# A Helical Minibinder for the Response Regulator DivK

A methionine lay at the center of the site on DivK, a bacterial polar-differentiation response regulator. The helix that carried it also presented a leucine and acidic residues toward one end and a cluster of arginines toward the other, with a proline-containing loop alongside.

Target sequence: MAVKILIVEDNELNLDMLSRRLQRKGYEVSSAVDGEKGVIMARDEHPDLILMDLSLPVLDGYGATRQLKSDPKTQSIPIIALTAHAMVGDREKAVAAGCDEYEVKPIDLPRLLEKIERLVKKPAE

Starting minibinder, 63 residues: SNYLKGFSEEQRKMARKFMRPLVIIASALIDMHEAVKNSDSELARELRRMIYIIIEILEELED

Predicted starting complex, target first:
Amino acid sequence: MAVKILIVEDNELNLDMLSRRLQRKGYEVSSAVDGEKGVIMARDEHPDLILMDLSLPVLDGYGATRQLKSDPKTQSIPIIALTAHAMVGDREKAVAAGCDEYEVKPIDLPRLLEKIERLVKKPAE
Amino acid sequence: SNYLKGFSEEQRKMARKFMRPLVIIASALIDMHEAVKNSDSELARELRRMIYIIIEILEELED
Repeated sequence: MAVKILIVEDNELNLDMLSRRLQRKGYEVSSAVDGEKGVIMARDEHPDLILMDLSLPVLDGYGATRQLKSDPKTQSIPIIALTAHAMVGDREKAVAAGCDEYEVKPIDLPRLLEKIERLVKKPAE
Repeated sequence: SNYLKGFSEEQRKMARKFMRPLVIIASALIDMHEAVKNSDSELARELRRMIYIIIEILEELED
């Protein structure tokens, strides 16, 4: 079964570009256009990893991350934060909200893929 | 592939060096599209066309 990635991003073109690039790498991709929809979809679809844009309308990515990490049904899902800035306070806020990794836009796909693979590693049997 | 038709294998290898710059350009065009999409529909449409050309080139380079 393909690894399932949920992308939470409010810009349709950013979403489409990233989605298509991940799909070509063999990932199954679903998407949500705001943090509230992202939380609902994570609960309903149980993705293996979430790419969370931090600058979302309504419920921002920090708030969505906190909700997911506080819910037993979704708290184990790895979350990579996506941000337009690598400012000092942004990383600390992402870590405080519970993000497992952090990437700066525009996305460097090889670096993103490395983090995805590391975070979705299956437990040893 | 449409955009890389006629490229030799060596030319394709060289072209893959442009993937990172192309992503950067696409990202900038997407920001411009967001800035104008509600005020200049013809410019927004042109930007969208350019963005999808870049996306298709990226896909061909990844093949």

All structures and binding effects described here were computed, and none was tested by experiment. Each mutant was compared with the baseline, the best design up to that point, and its substitutions were carried forward only where stated.

## The polar rim

The first mutant, Arg48Lys, altered a binder arginine that formed a salt bridge with target Glu12 and rested against Leu13. In the prediction, it seemed to bind about as strongly as the baseline. Lysine kept the leucine contact without the salt bridge, which suggested that the ion pair contributed little.

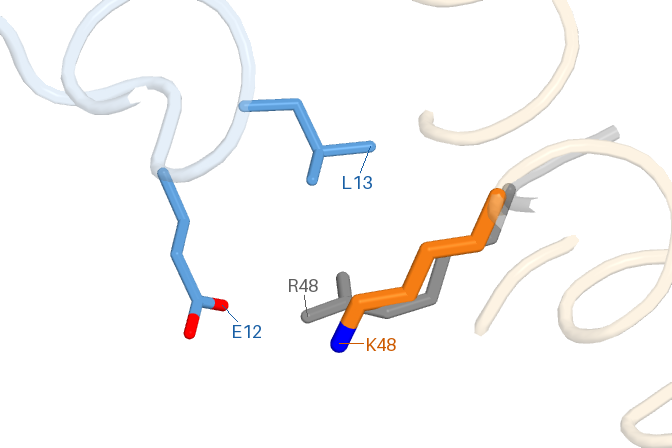
Arg48Lys beside target Glu12 and Leu13, with the old side chain gray, the new one orange and target residues blue. The close-ups each come from a single predicted structure, whose polar contacts are dashed; the description keeps to bonds found in a majority of the models.

Glu34Lys reversed the charge of a residue on the binder's first helix that hydrogen-bonded to target Asn11. The complex was predicted to be about as tight as the baseline. Lysine only grazed target Asp10 and Asn11, so the hydrogen bond appeared dispensable.

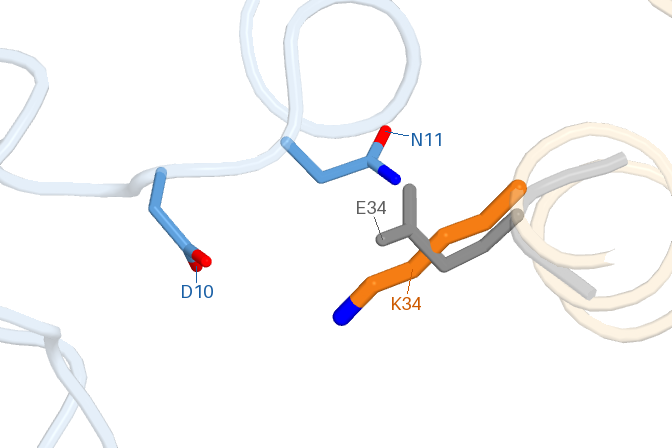
Glu34Lys beside target Asp10 and Asn11.

Glu56Trp replaced a second-helix glutamate that had only marginal contact with target Arg20. The substitution was computed to be neutral for binding. Tryptophan remained equally peripheral, apparently finding little use for its large ring, while binder Ile55 lost contact with that arginine.

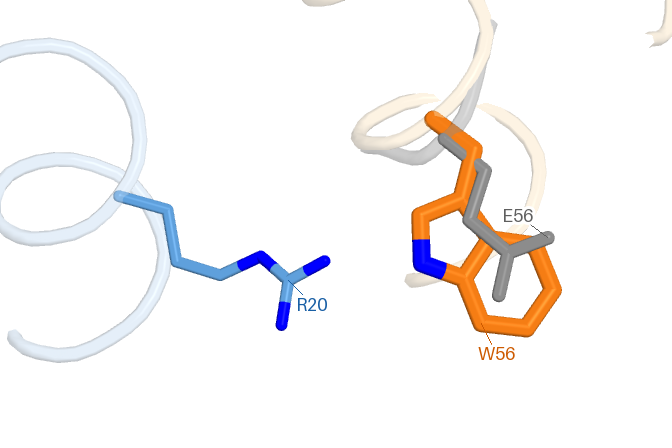
Glu56Trp near target Arg20.

Asp63Glu lengthened the binder's terminal residue, which just reached target Arg24. Given this substitution, the binder was expected to bind much as before. Glutamate formed a salt bridge with that arginine, but at an exposed chain end, competition from water may have offset the benefit.

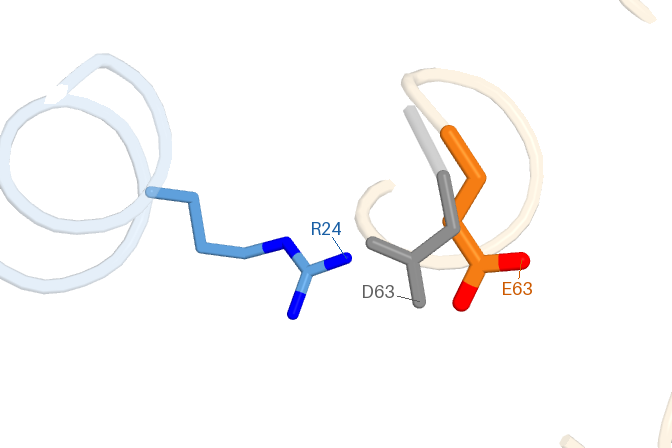
Asp63Glu near target Arg24.

## The proline loop and the arginine cluster

Val23Leu and Glu62Arg came together. Binder Val23 had lightly touched target Arg21, Pro106 and Ile107, while binder Glu62 formed a salt bridge with target Arg21. The modeled mutant seemed to bind far less strongly than the baseline. It could not be placed reliably on the target, leaving no contacts to interpret. Crowding by leucine and repulsion between arginines were both plausible causes.

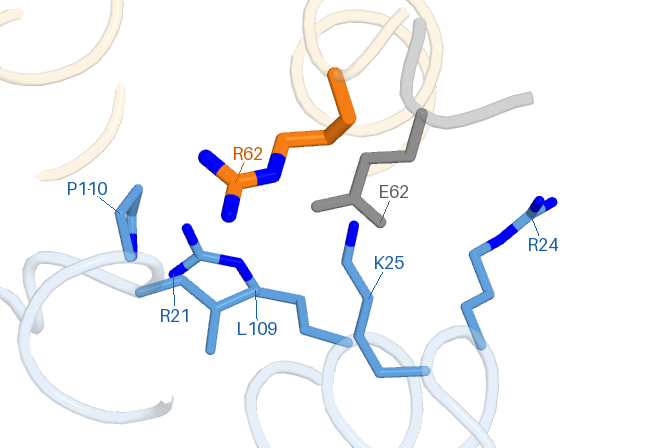
Glu62Arg with target Arg21, Arg24, Lys25, Leu109 and Pro110.

Arg20Phe changed the binder's own Arg20, which hydrogen-bonded to the backbone of target Pro106 and Ile107 and lay against Asp108. The complex was predicted to be tighter, and this mutant became the baseline. Phenylalanine gave up the hydrogen bonds and settled against target Ile107 and Asp108. A nonpolar ring may have covered this partly hydrophobic loop at a lower cost in desolvation than a charged side chain.

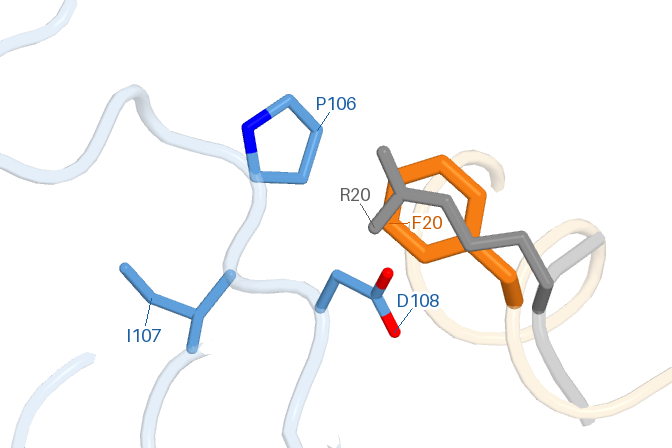
Binder Arg20Phe beside target Pro106, Ile107 and Asp108.

The next mutant combined Ile51Val and Glu59Leu. Binder Ile51 had skimmed target Leu13, and binder Glu59 had paired with target Arg20 while leaning on Arg24. The combination was computed to be favorable for binding, and both substitutions joined Arg20Phe in the baseline.

Valine stayed peripheral, whereas leucine lay against target Arg20, Arg21 and Arg24. Target Arg20 also gained contact with binder Tyr52 and a salt bridge with binder Glu56, and binder Glu62 acquired a backbone hydrogen bond with target Lys25. Leucine probably suited the hydrocarbon stems of the arginines, although neither substitution was tested alone.

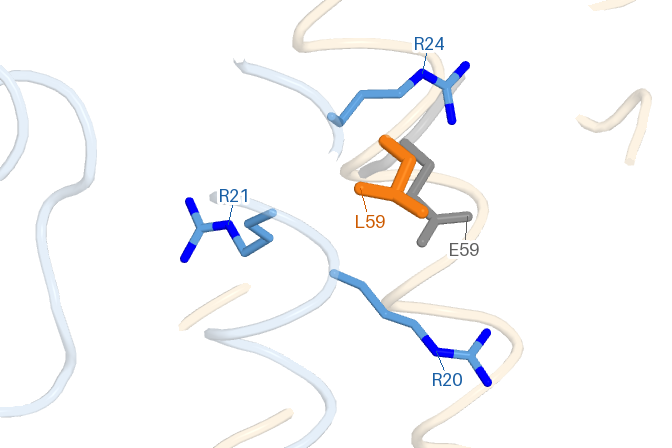
Glu59Leu among target Arg20, Arg21 and Arg24.

Leu58Gln introduced an amide where leucine had brushed target Met17 and Arg21. With this change, the binder was expected to bind worse. Glutamine lay against target Arg21 and binder Val23 met target Pro106, but the backbone hydrogen bond to target Lys25 disappeared. Leucine may have supported a nonpolar environment that its sparse contacts understated.

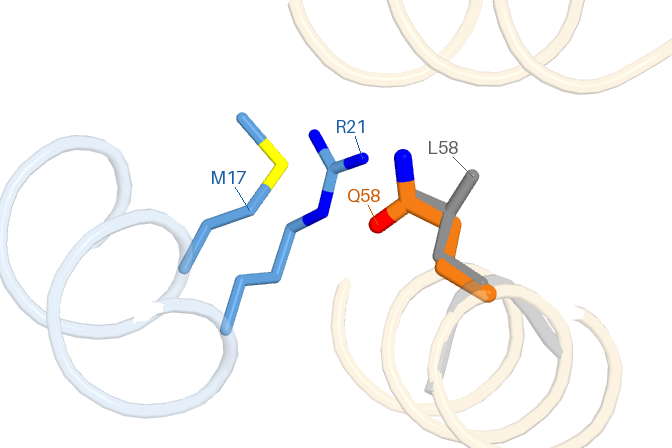
Leu58Gln beside target Met17 and Arg21.

Ile55Gln and Glu62Leu replaced, respectively, an isoleucine resting on target Met17 and the glutamate engaging target Arg21 and Lys25. In the calculation, this mutant seemed to bind less strongly than the baseline. Glutamine still met the methionine, and leucine touched target Arg21, Arg24 and Leu109 without the former polar bonds. Binder Tyr52 lost its contacts with target Asp16 and Arg20. Either added polarity over the methionine or the missing glutamate could have been responsible.

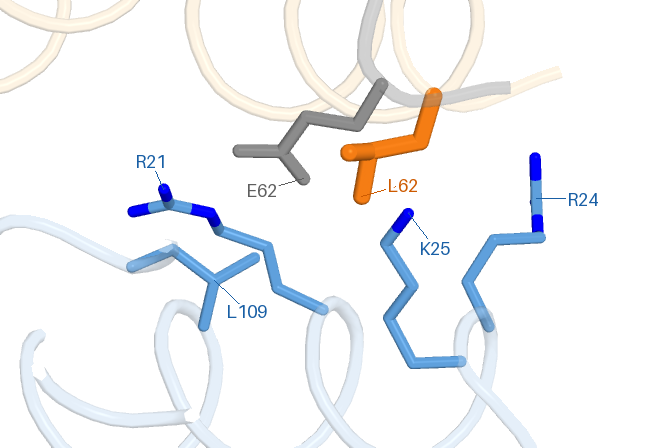
Glu62Leu with target Arg21, Arg24, Lys25 and Leu109.

Leu58Pro and Leu59Pro replaced adjacent leucines, the first bordering target Met17 and Arg21 and the second lying on the arginine cluster. The complex was predicted to be far weaker than the baseline. No dependable binding arrangement emerged. Proline lacks a backbone amide hydrogen, so two in succession probably disrupted the second helix.

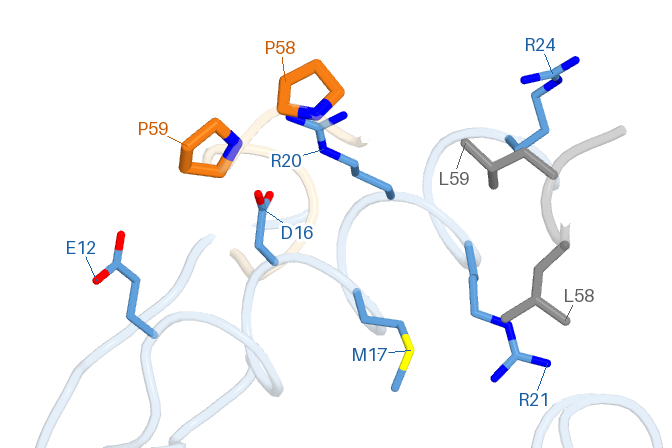
Leu58Pro and Leu59Pro superimposed on the baseline's pose, with target Glu12, Asp16, Met17, Arg20, Arg21 and Arg24.

Leu59Tyr exchanged the leucine spanning target Arg20, Arg21 and Arg24 for an aromatic residue. Its computed effect on binding was neutral. Tyrosine and binder Glu62 each lay against target Arg24 and made a backbone hydrogen bond with it. Binder Glu62 now rested on target Lys25 without hydrogen-bonding to it, and binder Asp63 lost the salt bridge it made with target Arg24 in this baseline. Gains and losses apparently balanced.

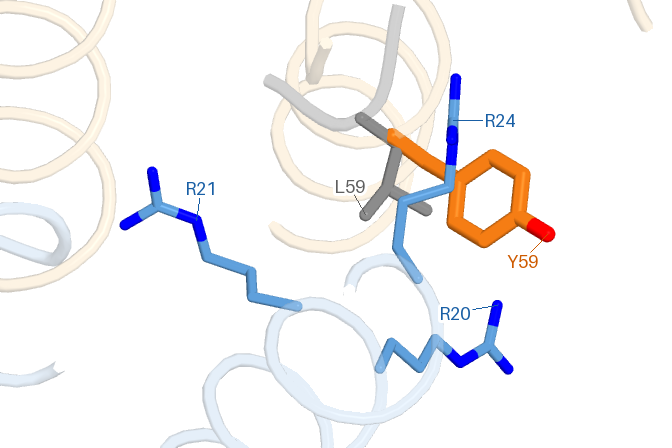
Leu59Tyr among target Arg20, Arg21 and Arg24.

## The methionine and its flanks

Ala26Leu enlarged a residue sitting on target Met17, and the accompanying Glu62Tyr replaced the partner of target Arg21 and Lys25. Given both, the binder was expected to bind far worse. Leucine still touched the methionine, while tyrosine hydrogen-bonded to target Arg21 and contacted Lys25 and Leu109. The salt bridges from binder positions 56 and 62 were gone. Central crowding or lost charge pairing might have explained the result, but their effects could not be separated.

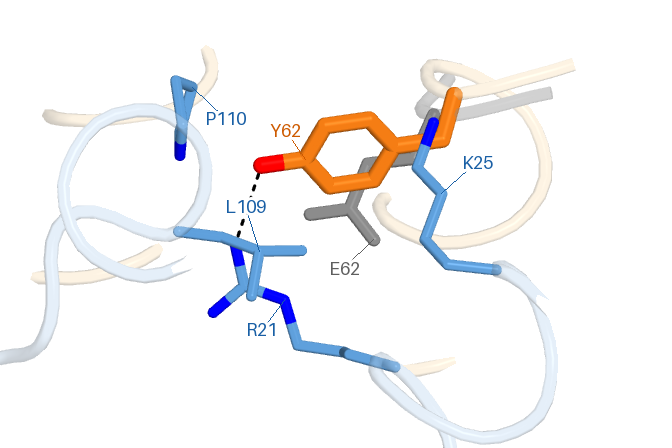
Glu62Tyr with target Arg21, Lys25, Leu109 and Pro110.

Tyr52Lys removed a ring that lay across target Leu13, Asp16 and Arg20 and hydrogen-bonded to the aspartate. As modeled, the mutant seemed to bind about as strongly as the baseline. Lysine formed a salt bridge with target Asp16, while binder Ile55 and Leu58 gained contact with target Asp16 and Arg21, respectively. These interactions may have compensated for the ring.

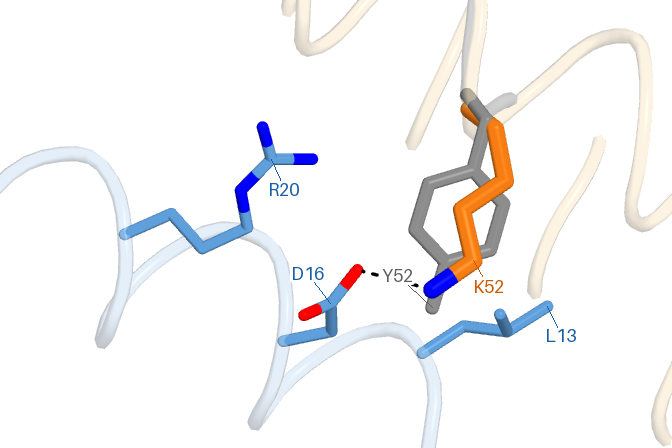
Tyr52Lys beside target Leu13, Asp16 and Arg20.

Leu59Trp put an indole in place of the leucine on the target's arginine cluster. The predicted complex was about as tight as the baseline. Tryptophan contacted target Arg20 and Arg24, with a backbone hydrogen bond to the latter, and binder Glu62 and Asp63 responded as they had to tyrosine. The site appeared to accept extra bulk without rewarding it.

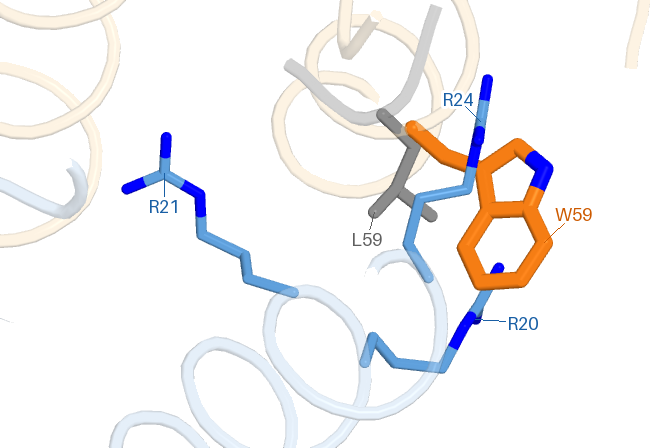
Leu59Trp among target Arg20, Arg21 and Arg24.

Arg48Pro and Leu58Ala replaced the arginine engaging target Glu12 and Leu13 and the leucine bordering target Met17 and Arg21. The pair was computed to be strongly unfavorable for binding. Proline scarcely reached target Leu13, and alanine made no persistent contact. Binder Ala26 left target Met17, and hydrogen bonds to target Asp16 and Lys25 vanished. Since Arg48Lys had shed the same salt bridge without penalty, helix distortion or lost leucine packing seemed the likelier cause.

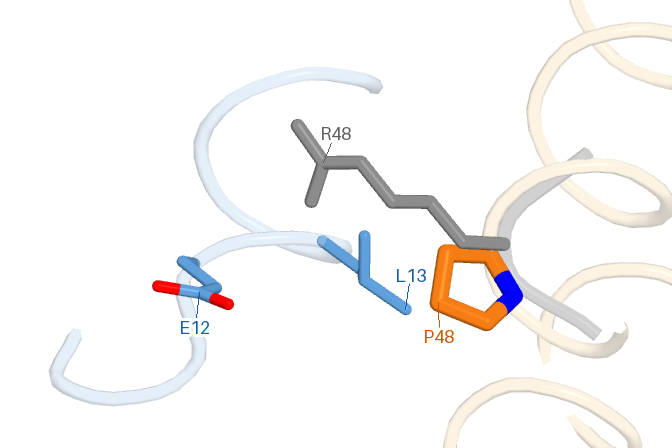
Arg48Pro beside target Glu12 and Leu13.

Ile55Tyr enlarged the second-helix residue resting on target Met17. With this substitution, the binder was expected to bind much worse. Tyrosine contacted target Asp16 and Met17 and hydrogen-bonded to the backbone of Leu13 and Met17. These contacts alone did not explain the decline, but a bulky ring with a polar tip may have fitted poorly at the center.

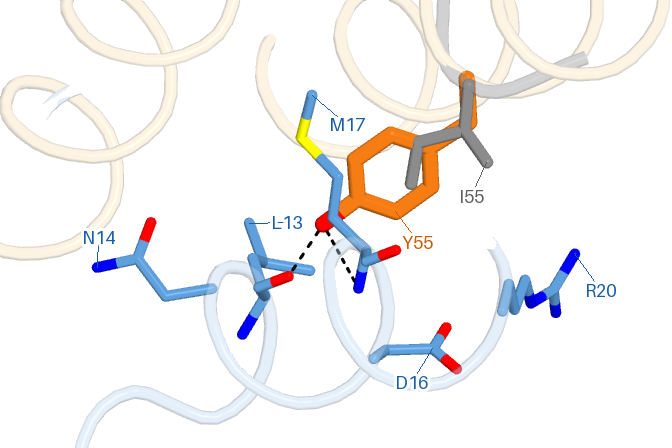
Ile55Tyr with target Leu13, Asn14, Asp16, Met17 and Arg20.

Phe20Trp expanded the binder ring that, in this baseline, lay on target Pro106 and Asp108. In the prediction, the mutant seemed to bind about as strongly as the baseline. Tryptophan touched both residues and also target Ile107, suggesting that phenylalanine already covered the useful surface.

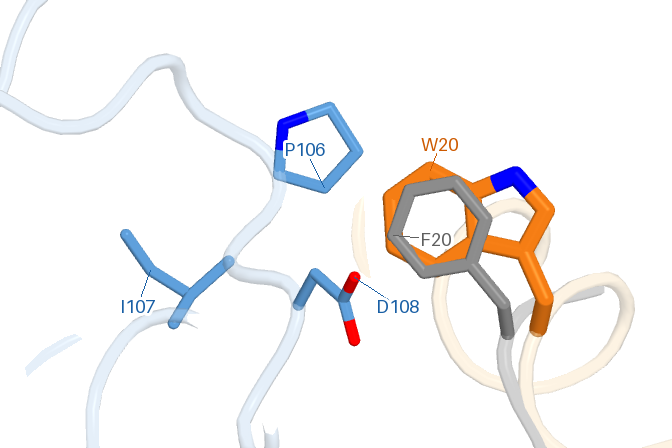
Phe20Trp beside target Pro106, Ile107 and Asp108.

## The interface as a whole

The best design of the series carried Arg20Phe, Ile51Val and Glu59Leu. It was predicted to bind far better than the starting design, and its interface was modeled with confidence.

Final sequence: SNYLKGFSEEQRKMARKFMFPLVIIASALIDMHEAVKNSDSELARELRRMVYIIIEILLELED

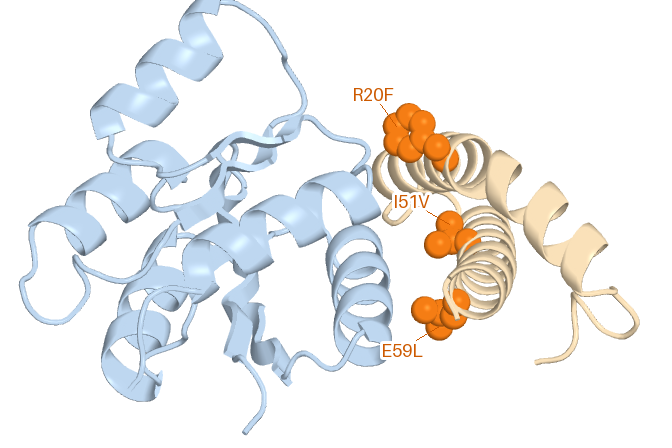
The final complex, with the target pale blue, the binder pale orange and side chains that differ from the start as orange spheres.

The predictions favored a binder with a compact nonpolar center, its Ala26 and Ile55 on target Met17 and its Ile30 and His33 on target Leu13, although the latter pair was never varied. At binder position 20 they preferred phenylalanine or tryptophan to arginine against the proline loop. At the arginine cluster they favored leucine or an aromatic residue at binder position 59, assessed only alongside Val51, with binder Glu56 and Glu62 available for charge pairing. Binder position 52 accepted tyrosine or lysine opposite target Asp16, and the substitutions tried at rim positions 34, 56 and 63, like lysine at 48, made little difference.

The clearest things to avoid were tyrosine at binder position 55 and glutamine at 58. Paired substitutions also argued, less directly, against prolines in the second helix, larger residues at 23 and 26, glutamine at 55 and removal of the glutamate at 62.